# Fitting a minibinder to ribosomal protein bS6

How can a small helical protein hold on to a β-sheet whose surface mixes greasy, polar and charged side chains? It must shield nonpolar groups from water without leaving buried polar groups unpartnered. Here a 63-residue minibinder faces that problem on its target, small ribosomal subunit protein bS6 from Lactobacillus.

Target sequence: MTTKYEITYIIKPDVDDEAKKAIIDKYTKVIADNGGEMVEAKDWGKRRFAYEIEKYREGSYYIMTFTAEDAAAVNEFARLSKIDDSVLRSMTVKLDK

Starting binder: PEYSENLSPEELKEAMRSLVEMFGIPPEVFKDKKEARKVKKEFSDGENPAPAVVLERVIKALQ

Folding the sequences together gives this model.
Amino acid sequence: MTTKYEITYIIKPDVDDEAKKAIIDKYTKVIADNGGEMVEAKDWGKRRFAYEIEKYREGSYYIMTFTAEDAAAVNEFARLSKIDDSVLRSMTVKLDK
Amino acid sequence: PEYSENLSPEELKEAMRSLVEMFGIPPEVFKDKKEARKVKKEFSDGENPAPAVVLERVIKALQ
Repeated sequence: MTTKYEITYIIKPDVDDEAKKAIIDKYTKVIADNGGEMVEAKDWGKRRFAYEIEKYREGSYYIMTFTAEDAAAVNEFARLSKIDDSVLRSMTVKLDK
Repeated sequence: PEYSENLSPEELKEAMRSLVEMFGIPPEVFKDKKEARKVKKEFSDGENPAPAVVLERVIKALQ
């Protein structure tokens, strides 16, 4: 049974473009290595927050939409992103098919 | 942090925090179903449907 997921995550604004690319590539690979098949990815760029997050007033938003047969990719993303100092916040949503 | 249709208490708190912090939704929206429907429609009309889906689940859980 295939499920569609969307992950939105925010990268700290003080990483340079090469570090940002490396972070995006890292999590793209995490999804692929754990049974996810990418449907769409969007780079929303740097956006200002309505409310400060950890003293930052802005951050870079990236959105991954993918399909998977189980929660392995979602769970591995959550595990790694929680210990990644460059990721301010993330939101994972299980979408209807 | 997986947001299923039936949110646990921990998932509900995390979903509300994410909507406020990441998407700028004022916390008072969660207490006003009419305002929440307006906000949901605004996100549904955009490119990213995820905030609208999560907001609907949060409101359902708060009933």

All structures and changes in binding here are computed, not measured. Each trial mutates the parent, meaning the best design so far, and its mutations carry forward only where stated. Target residues are introduced as such, and all others belong to the binder.

## Trial 1: P1Q/E21R

Q: Would you expect P1Q/E21R to loosen the binder's hold?

A: Yes, the predicted hold loosens greatly. In the parent, Pro1 touches target Ala78, while Glu21 in helix 1 rests on target Ile53 and forms a salt bridge with target Arg89. The variant has no reliable placement, perhaps because Arg21 turns that attraction into repulsion.

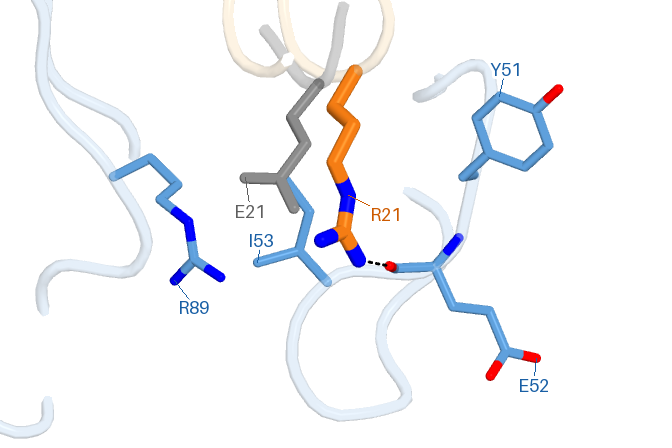
E21R near target Tyr51, Ile53 and Arg89, with the old side chain gray, the new one orange and target residues blue. Throughout, dashed lines are the polar contacts of just the one model drawn; only those that persist from model to model count as bonds in the text.

## Trial 2: N48K/V53F

Q: Could N48K/V53F cost the binder some grip?

A: Yes, the modelled grip weakens. Loop residue 48 still meets target Trp44, and the larger Phe53 in helix 4 reaches target Leu95 as well as Val93. The N-terminal loop gains backbone hydrogen bonds, while Arg57 loses its bond to target Lys94. These contacts do not clearly explain the decline.

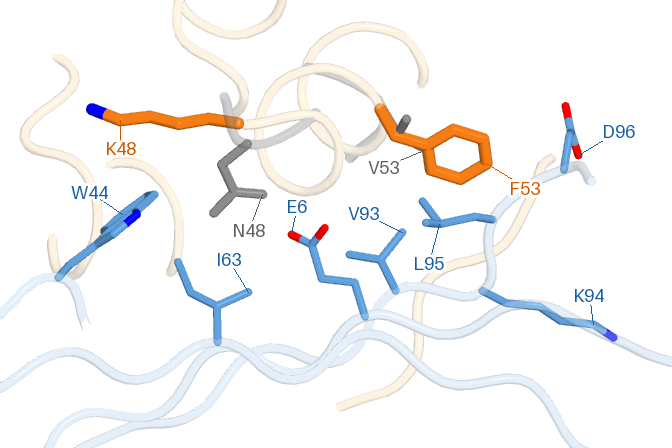
N48K/V53F with target Trp44, Val93 and Leu95.

## Trial 3: M16K/S18I

Q: Does M16K/S18I retain, exceed or fall short of the parent's binding?

A: It is predicted to fall short. In the parent's helix 1, Ser18 touches target Met91 and Met16 has no lasting target contact. The variant's position is uncertain, leaving the cause unresolved.

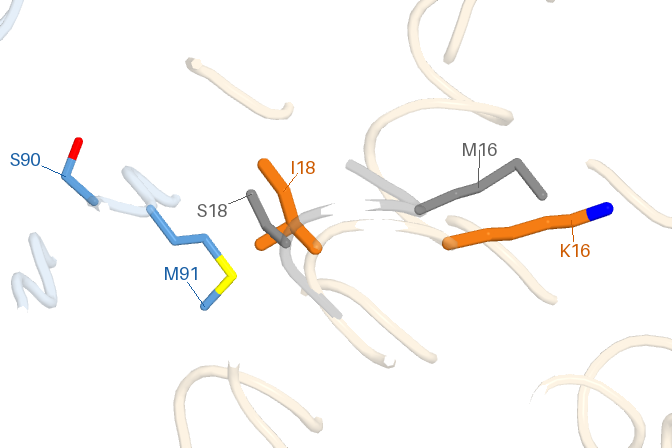
M16K/S18I with target Ser90 and Met91.

## Trial 4: E2Q/Y3E/A50V

Q: Should E2Q/Y3E/A50V loosen the hold?

A: Yes, the computed hold is far weaker, with no dependable bound arrangement. Glu2 only grazes the target in the parent, but Tyr3 lies against target Met91 and Thr92, and Ala50 against target Glu6 and Val93. Trading a ring for a charge may hurt, as may crowding at position 50.

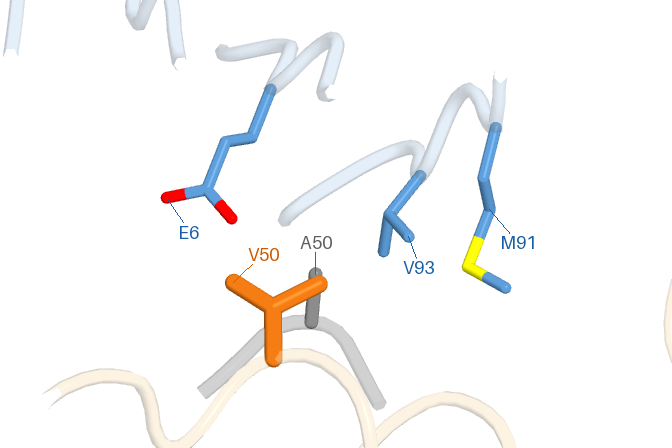
A50V with target Glu6, Met91 and Val93.

## Trial 5: P27A/E47R

Q: Might P27A/E47R weaken the grip?

A: No, the predicted grip stays about the same. Helix 2 loses only Pro27's glancing contact with target Tyr51. Loop residue 47 keeps its hydrogen bond to target Lys42 despite the charge reversal, presumably because that bond uses the backbone.

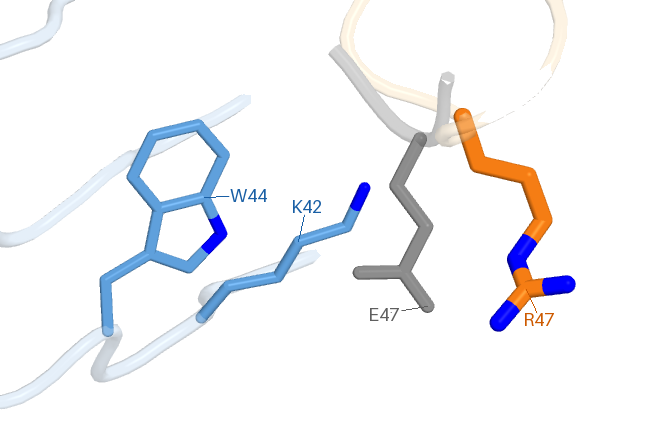
E47R with target Lys42 and Trp44.

## Trial 6: Y3N/N48W

Q: Does Y3N/N48W match, beat or trail the parent?

A: It trails in predicted binding and cannot be placed reliably. Asn3 lacks the ring that covers target Met91 and Thr92, and tryptophan may be too bulky for Asn48's spot beside target Trp44. Either could be responsible.

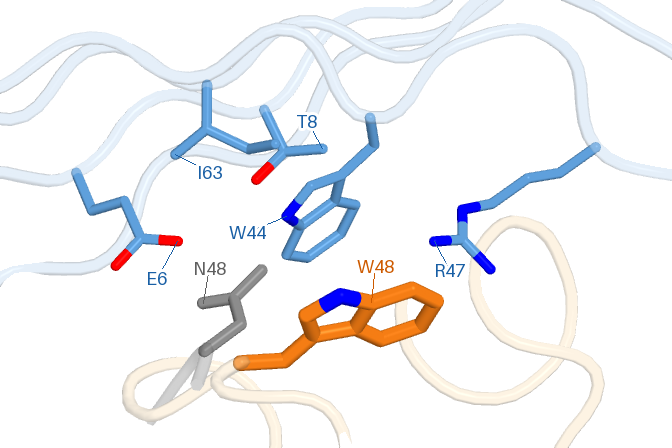
N48W with target Glu6, Thr8, Trp44 and Ile63.

## Trial 7: Y3F/R57L

Q: Would you expect a looser hold from Y3F/R57L?

A: No, the modelled hold is essentially unchanged. Phe3 keeps a ring on target Met91 and forms backbone hydrogen bonds with target Thr92 and Lys94. In helix 4, Leu57 gives up arginine's bond to the backbone of target Lys94. Gain and loss may cancel, or both may be minor.

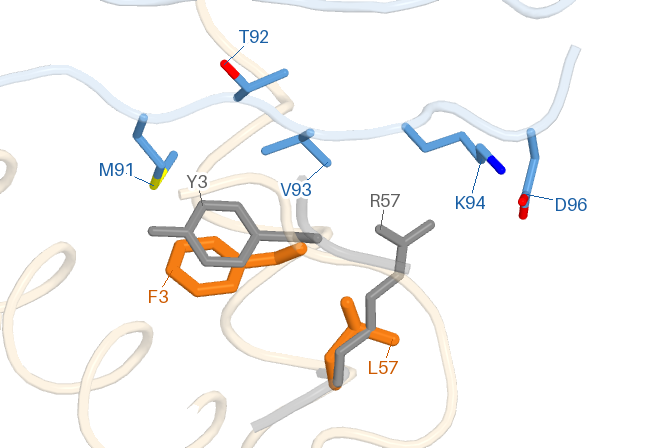
Y3F/R57L with target Met91, Thr92 and Lys94.

## Trial 8: Y3I/E21V/F23R

Q: Could Y3I/E21V/F23R cost some grip?

A: Yes, the predicted grip drops sharply, and no trustworthy complex emerges. The mutations remove Tyr3's ring and the charge that pairs with target Arg89. They also put arginine where Phe23 covers target Thr8 and Met91, probably a costly place to bury a charge.

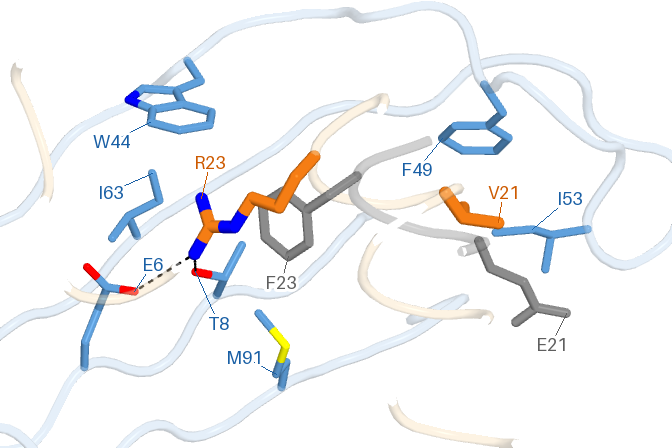
E21V/F23R with target Thr8, Ile53 and Met91.

## Trial 9: E5D/V20F/F23V

Q: Does E5D/V20F/F23V equal, surpass or fall below the parent?

A: Its computed binding falls far below, with no settled placement. Asp5 keeps the negative charge that sits near target Asp96 in the parent. Enlarging Val20 against target Tyr51 while shrinking Phe23 against target Thr8 and Met91 may spoil the fit of helix 1.

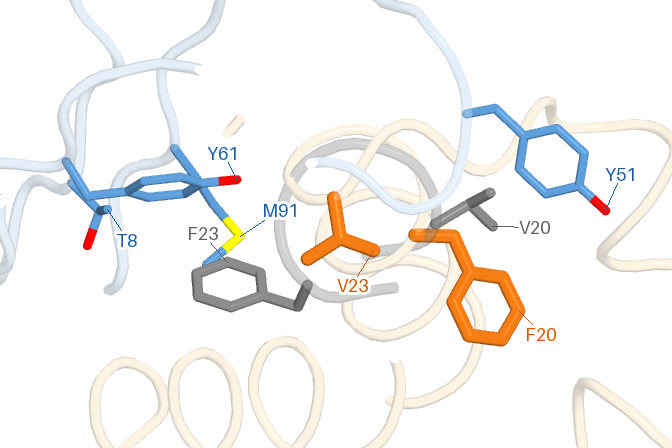
V20F/F23V with target Thr8, Tyr51 and Met91.

## Trial 10: E2V/E47P

Q: Would E2V/E47P loosen the hold?

A: No, the predicted hold tightens, and this variant becomes the parent. Where Glu2 merely brushes the surface, Val2 nestles against target Tyr5, Val74 and Thr92, which seem to suit a nonpolar side chain. Pro47 keeps the backbone bond to target Lys42 and adds contact with target Trp44. Tyr3 also gains backbone bonds to target Thr92 and Lys94. Neither mutation can be credited alone.

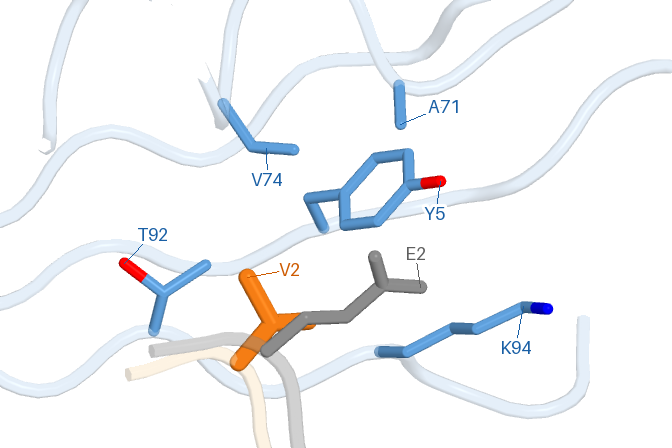
E2V with target Tyr5, Val74 and Thr92.

## Trial 11: E5N/E21V

Q: Could the grip slacken with E5N/E21V?

A: Yes, the modelled grip slackens greatly. Asn5 removes a like charge near target Asp96, though Arg57 loses a salt bridge to that residue. Val21 still touches target Ile53 but cannot pair with target Arg89, suggesting that packing alone is not enough at this position.

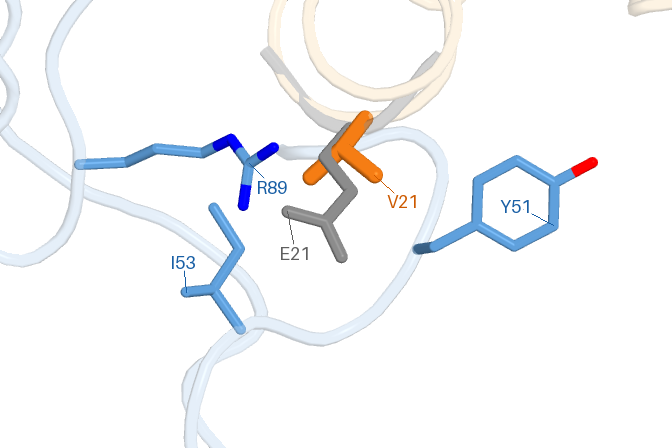
E21V with target Tyr51, Ile53 and Arg89.

## Trial 12: Y3F/S18L/A61Y

Q: Does Y3F/S18L/A61Y retain, exceed or fall short of the parent's binding?

A: It is predicted to exceed it by far, and becomes the parent. Phe3 keeps tyrosine's contacts, and residue 61 in helix 4 has no steady target partner before or after. Leu18 offers target Met91 more nonpolar surface than serine does, a plausible source of the gain, although this trial does not isolate it.

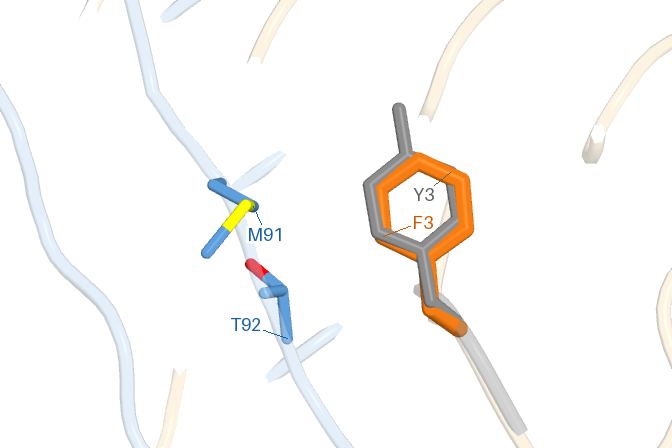
Y3F with target Met91 and Thr92.

## Trial 13: N48S/P49K

Q: Would you expect N48S/P49K to loosen the hold?

A: No, the computed hold tightens, and both mutations join the parent. Asn48 leans on target Glu6 and Trp44, whereas the smaller Ser48 hydrogen-bonds to target Glu6 and Thr8 and fits against target Trp44 and Ile63. Lys49 has the backbone NH that proline lacks, and its backbone bonds to target Glu6. These bonds may outweigh its repulsion from target Lys4.

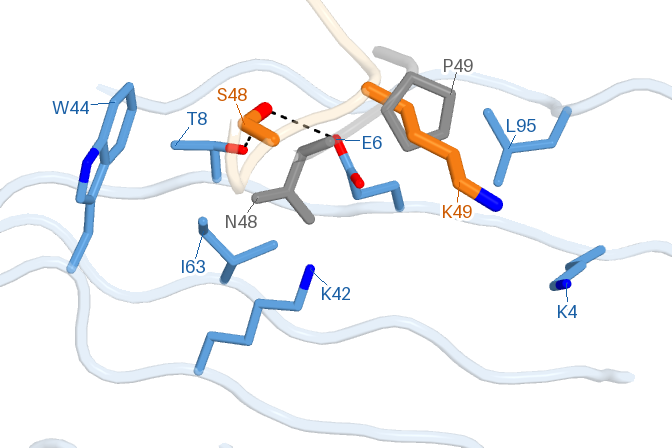
N48S/P49K with target Lys4, Glu6, Thr8 and Trp44.

## Trial 14: V39A/R57G

Q: Might V39A/R57G cost the binder some grip?

A: No, the predicted grip is much as before. Residue 39 in helix 3 makes no regular target contact either way. Gly57 forfeits a hydrogen bond to target Lys94 and a salt bridge to target Asp96, so these appear dispensable, or are offset by shifts in packing.

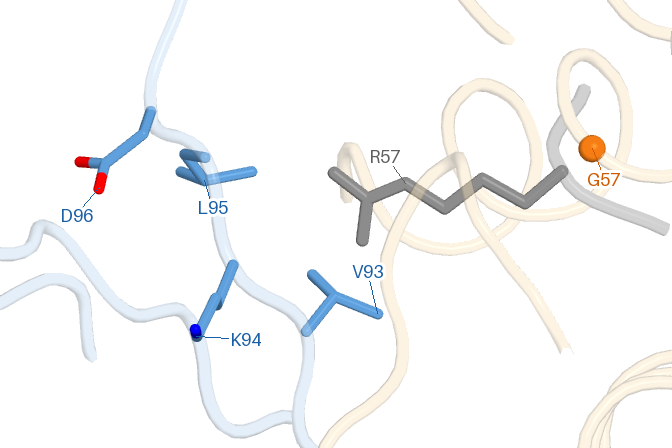
R57G with target Lys94 and Asp96.

## Trial 15: S4D/L18M

Q: Does S4D/L18M match, beat or trail the parent?

A: It trails in modelled binding. Asp4 turns a faint contact with target Lys94 into a salt bridge, and Met18 reaches target Arg89 as well as Met91. However, Val2 leaves target Tyr5 and Val74, and Leu19 leaves target Met91. That lost packing may matter more than the new charge pair.

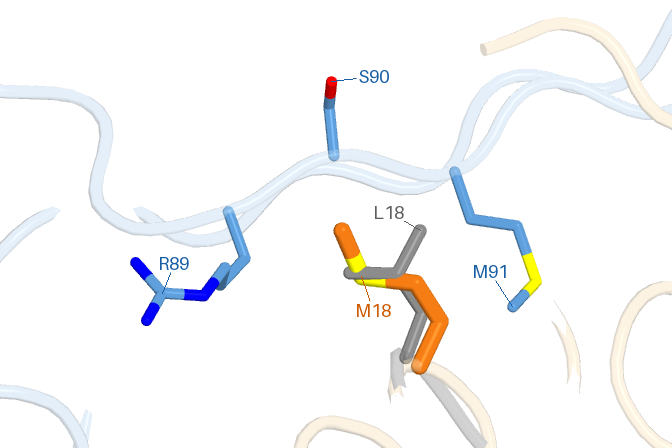
L18M with target Arg89, Ser90 and Met91.

## Trial 16: V2H/F23I

Q: Should V2H/F23I loosen the hold?

A: Yes, the predicted hold is much looser. His2 keeps valine's partners and adds target Lys94, but is more polar. Ile23 stays on target Met91 yet loses phenylalanine's contact with target Trp44, while Ser48 loses its bond to target Thr8. The missing ring is a plausible cause, though histidine may contribute.

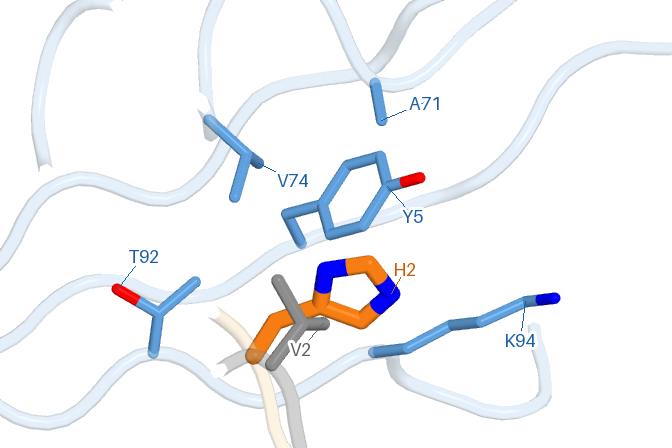
V2H with target Tyr5, Val74, Thr92 and Lys94.

## Trial 17: F3N/L18K/E21L

Q: Could F3N/L18K/E21L weaken the grip?

A: Yes, the computed grip weakens severely. Asn3 loses the packing on target Met91 and the backbone bonds to target Thr92 and Lys94, and Val2 comes away too. Leu21 cannot form the salt bridge to target Arg89. Lys18 bonds to the backbone of target Ser90 but brings a charge near nonpolar target Met91.

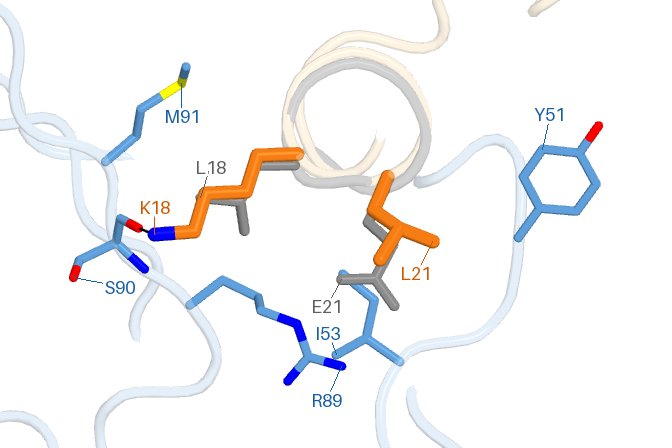
L18K/E21L with target Ile53, Arg89, Ser90 and Met91.

## Trial 18: F3Y/A15L

Q: Does F3Y/A15L equal, surpass or fall below the parent?

A: Its predicted binding falls far below. In helix 1, Leu15 presses on target Met91, which alanine only skims, while Tyr3 and Phe23 lose contact with it. Tyr3 also loses the backbone bond to target Lys94. Leucine may crowd its neighbours, or the added hydroxyl may fit poorly.

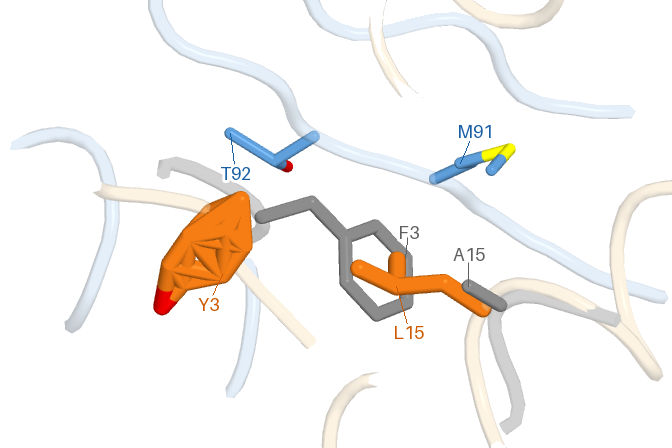
F3Y/A15L with target Met91 and Thr92.

## The resulting design

The best design comes from trial 13. It carries E2V/Y3F/S18L/E47P/N48S/P49K/A61Y and is predicted to bind far better than the starting binder.

Final sequence: PVFSENLSPEELKEAMRLLVEMFGIPPEVFKDKKEARKVKKEFSDGPSKAPAVVLERVIKYLQ

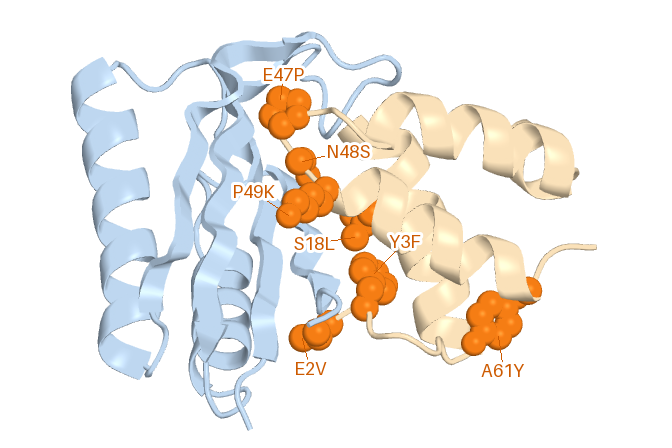
The final complex, with the target pale blue, the binder pale orange and side chains that differ from the start as orange spheres.

## What this target wants

The predictions favor a close nonpolar fit around target Met91, supplied by Phe3, Leu18, Leu19, Met22, Phe23, Ala50 and Val54. They also favor glutamate at position 21, paired with target Arg89, and an aromatic ring at 23. Every variant replacing either has much weaker predicted binding, though always alongside other mutations.

Around this core, they favor a small nonpolar residue at position 2 against target Tyr5 and Val74, and an aromatic residue at 3 whose backbone pairs with target Thr92 and Lys94. A small hydrogen-bonding side chain at 48 and an available backbone NH at 49 appear to suit target Glu6.

The predictions argue against new charges or crowding near target Met91, and against large residues at 48, while Arg57 appears replaceable. An added contact seems to be worth little if it displaces the packing already in place.